The target is a peptidase S24/S26A/S26B/S26C domain-containing protein from Ruminococcus.

Target sequence: MNKPEDIIAKYGFYSAPVHGTSMYPLLIDHKDSVYITFPTKLKKYDVVLFRRNTNQLVLHRILKIKGSKVTMCGDNEFQKEVIDKSQIIGKMSEFSHNNKITKVTSLKFNLYSRFFCLSFPTKKFLFSIIRIHNRFKRKFNPK

Starting minibinder sequence: QKLYKISDLLSDVETLENMMKFLKRRVDSNPSLSKEKRKELLEMFAQVENRYEEIIKEFSSRDETISEEEYKKTLDELLAMFEKIFNKAFFYLQ

The predicted pose of the binder on its target:
């Protein structure tokens, strides 16, 4: 299969299933798919596909842009990574969950992005609520 | 001779299937497309969908690797089908 960069150049979009948990709770491993377009007009809170110097493909959120440097972090993570803007191959325009499409222009996505990813202490608090909710759900929805 | 994992083939097939689904939604969301052009595109989507399902079914039951030749032949077939429908849909949706 051609590199995602080449697919985007040829067709104007790229799509892949979600592998890994780094963008949980936004993107669910083995269930969700993402749709990636040209990486133009990048801004804080965009979710972007970039290639690490190790050649690894990563889909994370922009927390800060300063010149050519972009600070990245997965929604499920608490460690920042600084990359060069040239390493960004595309940005997520929409994603699919349970066959439902959410565009990054939607109110729901934008509210989630700003409140969930406001700060690491805020994110830690919200994850504790999610863990409590998931424990409750398992007890009242058994096998 | 280079060997590929069947899981790698199925991942590439899933990628093409997702791209096809995206294109199909663009067709479905265009209300000005004529009945004749819509019917033609839907038939092409059905053919591609059937072929993708056949390939997934054929290779999902195998636990082994495949040759580079079989890997490339399979993907080249699916890419050709996708490209044909992409070009026609793109032309109609302009």
């Amino acid at each position: 299969m051609n590199k995602p960069e080449d697919i985007i150049a040829k067709y104007g979009f790229y799509s892949a299933p979600v592998h890994g948990t780094s963008m949980y709770p936004l993107l669910i491993d083995h269930k969700d798919s993402v749709y990636i377009t040209f990486p133009t007009k990048l801004k804080k809170y965009d979710v972007v596909l970039f290639r690490r110097n190790t050649n690894q493909l990563v889909l994370h959120r922009i927390l800060k842009i300063k010149g050519s440097k972009v600070t990245m972090c997965g929604d499920n993570e608490f460690q920042k990574e600084v990359i060069d803007k040239s390493q960004i191959i595309g940005k997520m325009s929409e994603f699919s969950h349970n066959n439902k499409i959410t565009k990054v222009t939607s109110l729901k996505f934008n509210l989630y992005s700003r409140f969930f990813c406001l700060s690491f202490p805020t994110k830690k608090f919200l994850f504790s609520i999610i863990r409590i909710h998931n424990r409750f759900k398992r007890k009242f929805n058994p096998k | 001779q280079k060997l590929y994992k069947i899981s790698d083939l199925l991942s590439d097939v899933e990628t093409l299937e997702n791209m096809m689904k995206f294109l199909k939604r663009r067709v479905d969301s265009n209300p000005s497309l004529s009945k004749e052009k819509r019917k033609e595109l839907l038939e092409m989507f059905a053919q591609v969908e059937n072929r993708y399902e056949e390939i997934i079914k054929e290779f999902s039951s195998r636990d082994e690797t495949i040759s580079e030749e079989e890997y490339k032949k399979t993907l080249d077939e699916l890419l050709a089908m996708f490209e044909k429908i992409f070009n026609k849909a793109f032309f109609y949706l302009q």

All structures and effects on binding described here are computed, and none is measured.

## Mutant 1: L75G

With the starting sequence as the baseline, L75G keeps predicted affinity about level. Leu75, in the binder's third helix, only grazes target Met1, and glycine makes no lasting contact, so the leucine probably contributes little. The parent sequence is unchanged.

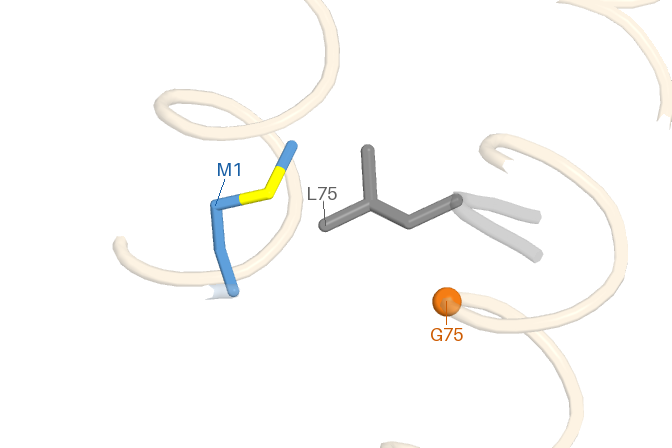
L75G beside target Met1, with the old side chain in gray, the new one in orange and target residues in blue. Here and below, any dashes link polar atoms that lie close in one sampled model; the text follows the consensus of the predictions, so the two can differ.

## Mutant 2: E83D

The model gives improved binding for E83D. Glu83, in helix 3, forms a salt bridge with target Lys10. Aspartate keeps that bridge and also packs against target Tyr11 and hydrogen-bonds to it. The shorter side chain seems to place its carboxylate where it can serve both residues. E83D enters the parent sequence.

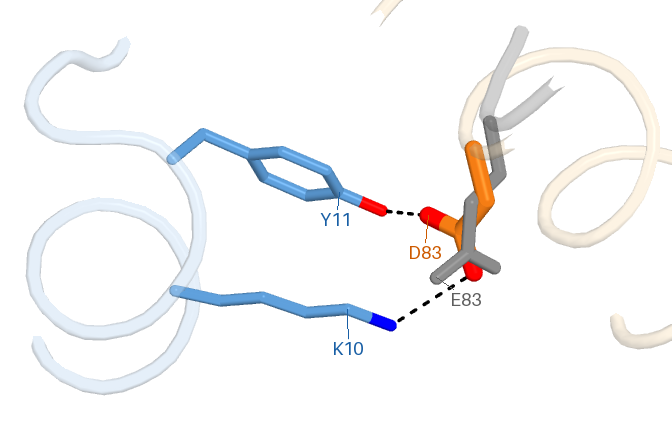
E83D with target Lys10 and Tyr11.

## Mutant 3: L79M and F86V

Together, L79M and F86V reduce predicted binding. Both lie in helix 3. Leu79 brushes target Tyr11, and methionine does little more, brushing Lys10 as well. Phe86 lies against target Tyr11 and Phe13, whereas valine reaches only Tyr11. Binder Phe90 picks up Phe13, while binder Leu16 loses target Met1. Removing the aromatic ring is a plausible cause, but the two substitutions cannot be separated here. Neither is kept.

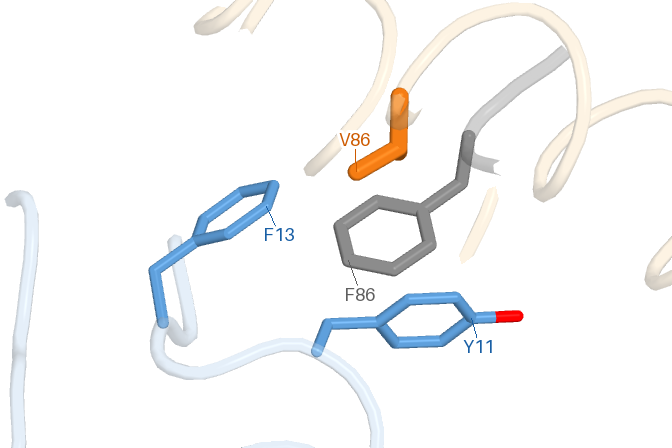
F86V with target Tyr11 and Phe13.

## Mutant 4: M19L

Against this target, M19L makes for a worse predicted binder. Met19, in helix 1, nestles among target Ile7, Tyr11, Phe13, Tyr14 and Ser15. Leucine retains all but Tyr11, and binder Leu16 again loses Met1. A flexible, unbranched methionine may fit this largely hydrophobic site better than a branched side chain. Met19 stays.

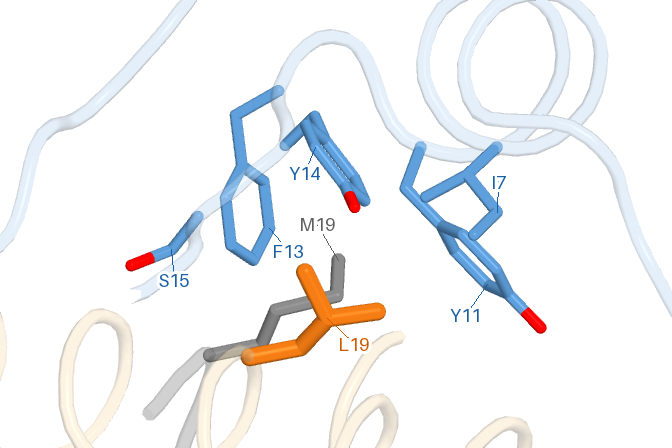
M19L among target Ile7, Tyr11, Phe13, Tyr14 and Ser15.

## Mutant 5: M19F and R25W

As a variant of the parent sequence, M19F with R25W is predicted to be a far weaker binder. The model cannot place it reliably, so its contacts are unknown. A rigid ring may crowd the site Met19 fills, and tryptophan replaces a flexible, charged helix 1 residue resting on target Ile101. Either could be responsible, and both are dropped.

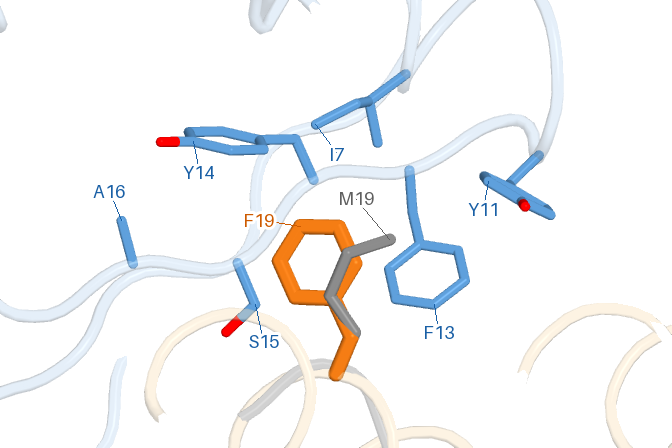
M19F laid onto the parent's pose, with target Ile7, Tyr11, Phe13, Tyr14, Ser15 and Ala16.

## Mutant 6: F22I

Relative to the parent sequence, F22I lowers predicted affinity. Phe22, in helix 1, spans target Phe13 and Tyr35, but isoleucine touches only Tyr35. New contacts from binder Glu14 to target Pro17 and from binder Thr15 to target Tyr14 do not make up the difference. The position appears to need the breadth of a ring, and Phe22 is retained.

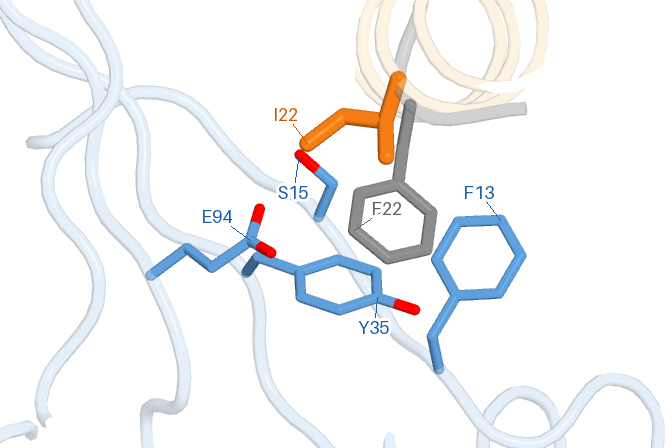
F22I with target Phe13, Ser15, Tyr35 and Glu94.

## Mutant 7: R26G and N30S

For R26G with N30S, the model returns severely impaired binding. Arg26, in helix 1, only skims target Glu94, and Asn30, in the following loop, has no persistent contact. The mutant has no trustworthy docked structure, and such sparse contacts do not explain the loss. Glycine might destabilize the helix or remove a useful attraction to Glu94, but its effect is not isolated. The parent sequence stands.

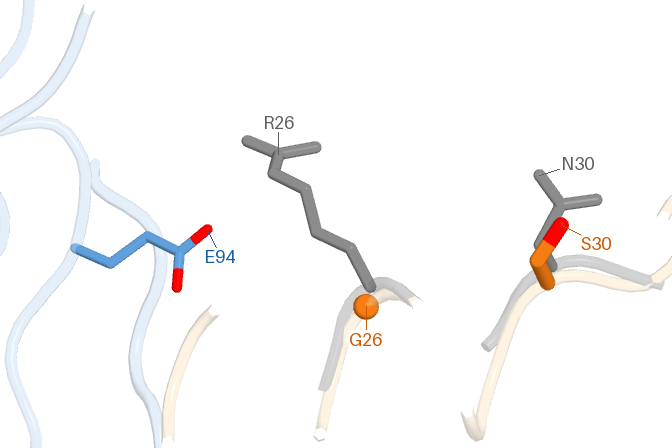
R26G and N30S laid onto the parent's pose, with target Glu94.

## Mutant 8: L79W

L79W boosts predicted binding. Where Leu79 hardly reaches target Tyr11, tryptophan lies against Met1, Ile7 and Tyr11 and hydrogen-bonds to the Met1 backbone. The large indole probably fills space that leucine and methionine leave open. Elsewhere, binder Glu14 gains target Pro17 and binder Asn18 bonds to target Ser33, while binder Leu16 and Met19 lose Met1 and Tyr11, respectively. L79W is carried forward.

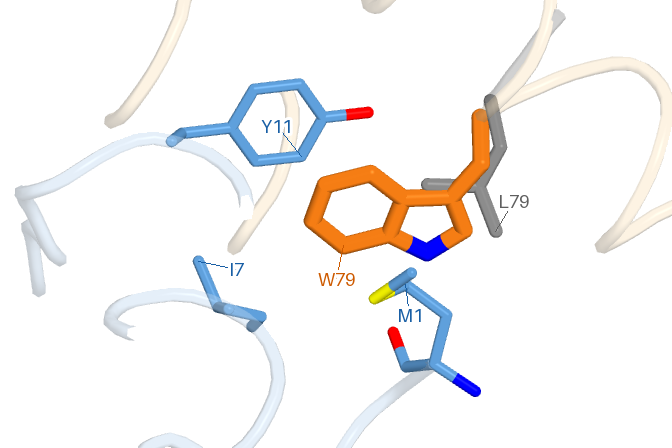
L79W with target Met1, Ile7 and Tyr11.

## Mutant 9: N18T

N18T makes for a better binder in the model. Asn18, in helix 1, sits over target Ser15, Ala16 and Pro17 and hydrogen-bonds to Ser33. Threonine keeps the packing without that bond. Binder Phe22 trades target Phe13 and Glu94 for Ser15, Val34 and Ile101, and Trp79 loses its bond to Met1. The compact threonine may let the helix settle better against the target's strands, outweighing the lost bonds. N18T joins the parent sequence.

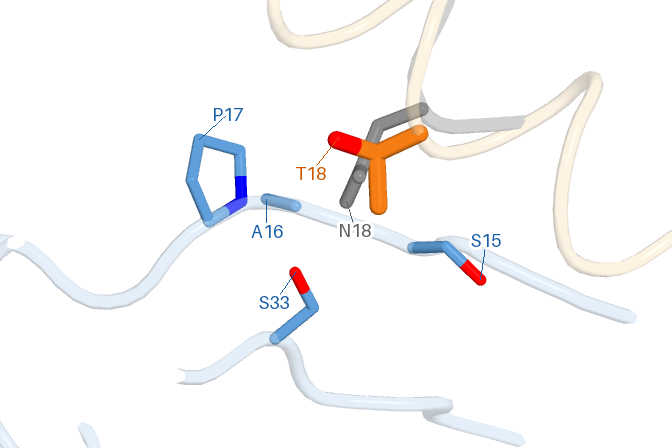
N18T with target Ser15, Ala16, Pro17 and Ser33.

## Mutant 10: F86L

The F86L variant is expected to bind much more weakly than the parent sequence. Like valine earlier, leucine keeps target Tyr11 but loses Phe13, and binder Asp83 also stops packing against Tyr11. This single substitution suggests that a smaller aliphatic group cannot replace the ring in this aromatic cluster. Phe86 remains.

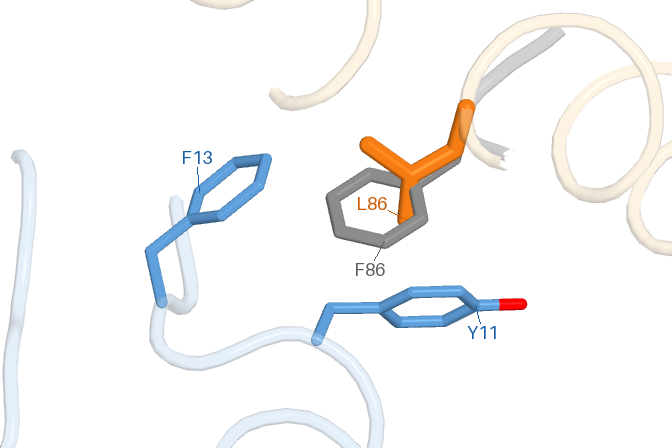
F86L with target Tyr11 and Phe13.

## Mutant 11: S11F and T15V

Measured against the parent sequence only by prediction, S11F with T15V raises affinity. Both are in helix 1. Ser11 scarcely meets target His19, whereas phenylalanine covers both Pro17 and His19. Valine keeps Thr15's contact with target Tyr14, with a methyl in place of the hydroxyl. Binder Trp79 regains its bond to Met1, and binder Phe82 loses target Phe13. Added nonpolar contact is a likely explanation, though neither substitution can be credited alone. Both are adopted.

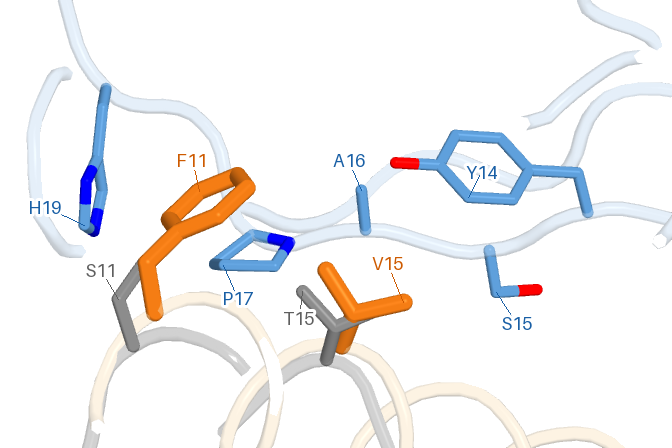
S11F and T15V with target Tyr14, Ser15, Ala16, Pro17 and His19.

## Mutant 12: M19L

On the updated parent sequence, the model gives greatly impaired binding for M19L. Leucine retains methionine's contacts with target Ile7, Phe13, Tyr14 and Ser15, and even adds a backbone hydrogen bond to Ser15. However, binder Phe22 loses target Ile101, and binder Arg26 loses the salt bridge it now makes with target Glu94. Since Met19 no longer touches Tyr11, that contact cannot explain both leucine results. More likely, the branched shape disturbs how helix 1 sits. Met19 is kept.

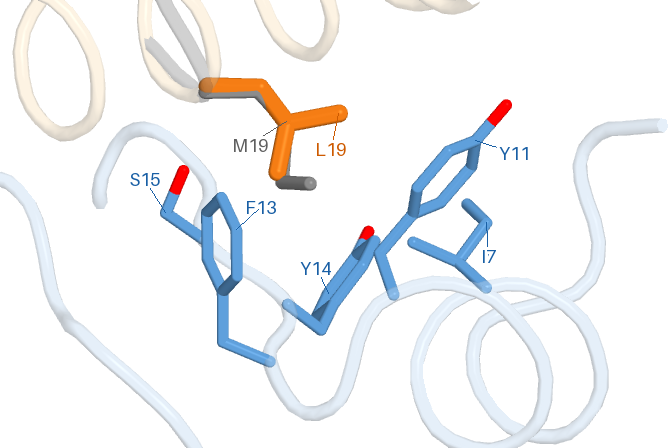
M19L among target Ile7, Tyr11, Phe13, Tyr14 and Ser15.

## Mutant 13: V13L

V13L leaves predicted binding essentially as it was. Although position 13 lies in binder helix 1, neither valine nor leucine engages the target, so the extra carbon has nothing there to act on. The substitution is not retained.

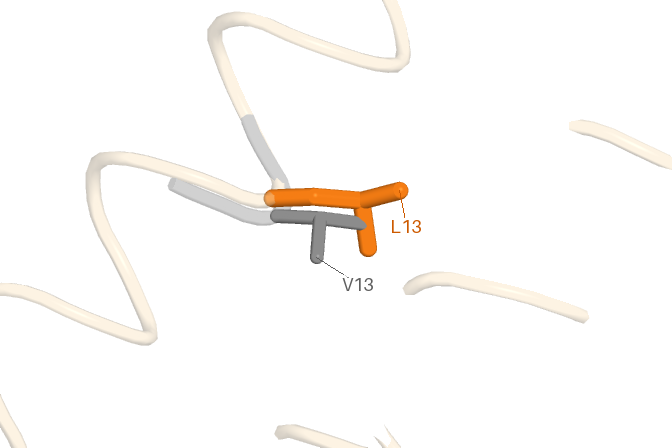
V13L, with no target residue near enough to draw.

## Mutant 14: F86Y

F86Y makes for a roughly unchanged predicted binder. In this parent, Phe86 contacts only target Tyr11. Tyrosine preserves that packing and adds a hydrogen bond to the Tyr11 backbone. Keeping the ring appears sufficient, and the new bond may only repay the cost of stripping water from the hydroxyl. Phe86 stays.

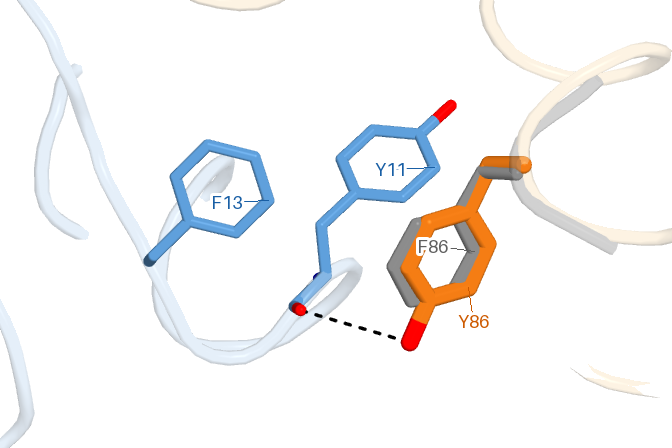
F86Y with target Tyr11 and Phe13.

## Mutant 15: S61K

As a variant of the parent sequence, S61K is predicted to bind about equally well. Position 61 is in binder helix 2, where neither serine nor lysine holds a target contact, so the added charge is probably too remote to matter. Ser61 remains.

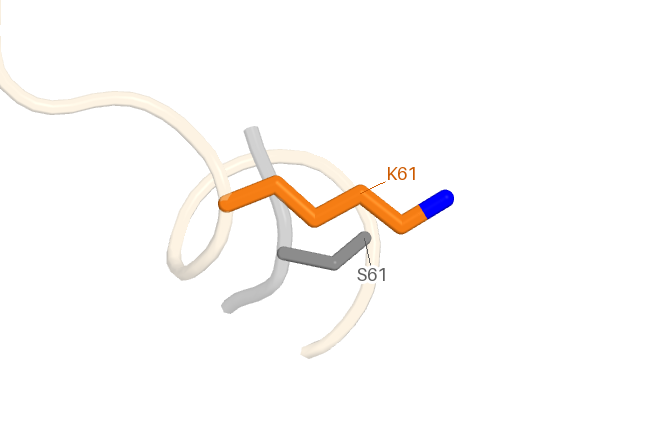
S61K, with no target residue near enough to draw.

## Mutant 16: F91R

F91R keeps predicted affinity near the parent's baseline. Neither side chain at this helix 3 position makes sustained contact with the target, which likely explains why exchanging a ring for a charge matters so little. The parent sequence is unchanged.

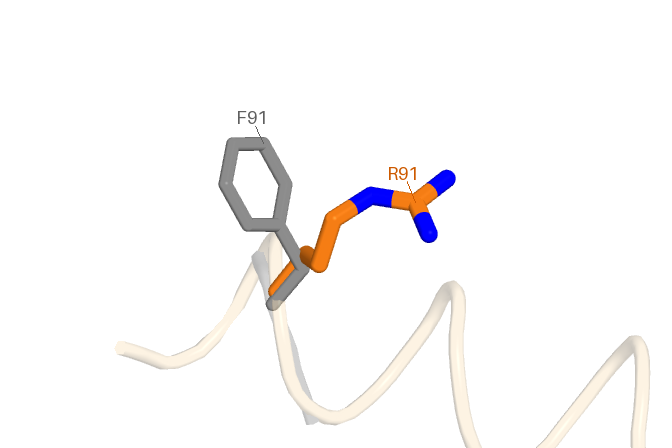
F91R, with no target residue near enough to draw.

## The resulting design

The best design carries S11F, T15V, N18T, L79W and E83D. It is predicted to bind far better than the starting sequence, with a confidently modelled interface.

Final sequence: QKLYKISDLLFDVEVLETMMKFLKRRVDSNPSLSKEKRKELLEMFAQVENRYEEIIKEFSSRDETISEEEYKKTLDELWAMFDKIFNKAFFYLQ

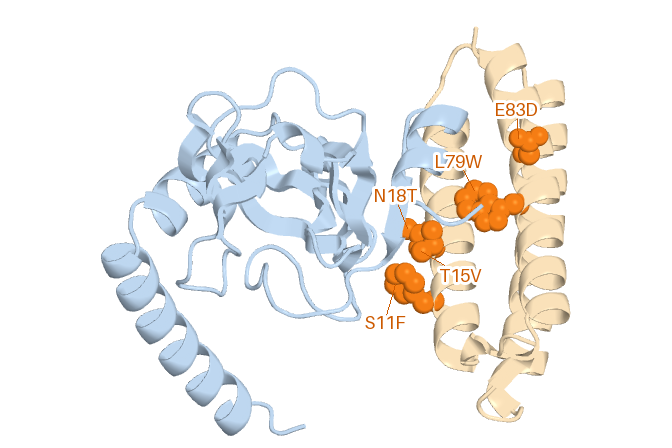
The final complex, with the target in pale blue, the binder in pale orange and side chains that differ from the start as orange spheres.

## What the predictions favor

Binder helix 1 covers the target's strands, mainly with nonpolar side chains. The predictions favor methionine at 19, against target Ile7, Phe13, Tyr14 and Ser15, and phenylalanine at 22, against Ser15, Val34, Tyr35 and Ile101. They also favor a compact threonine at 18 and, as a pair, Phe11 over target Pro17 and His19 with Val15 against Tyr14. Binder Glu14 hydrogen-bonds to target His19, Arg25 to Ser96, and Arg26 to Tyr35 while pairing with Glu94. These polar contacts are not tested individually.

Binder helix 3 surrounds target Tyr11 with Trp79, Phe82, Asp83 and Phe86. Here the model prefers a large indole at 79, a short acid at 83 that reaches both Lys10 and Tyr11, and phenylalanine or tyrosine at 86.

The predictions argue against leucine at 19, smaller aliphatic residues at 22 or 86, and the pairs M19F with R25W and R26G with N30S. The substitutions tried at 13, 61, 75 and 91 make little difference. An extra hydrogen bond is no guarantee of better predicted binding, and close side-chain fit appears to count for more.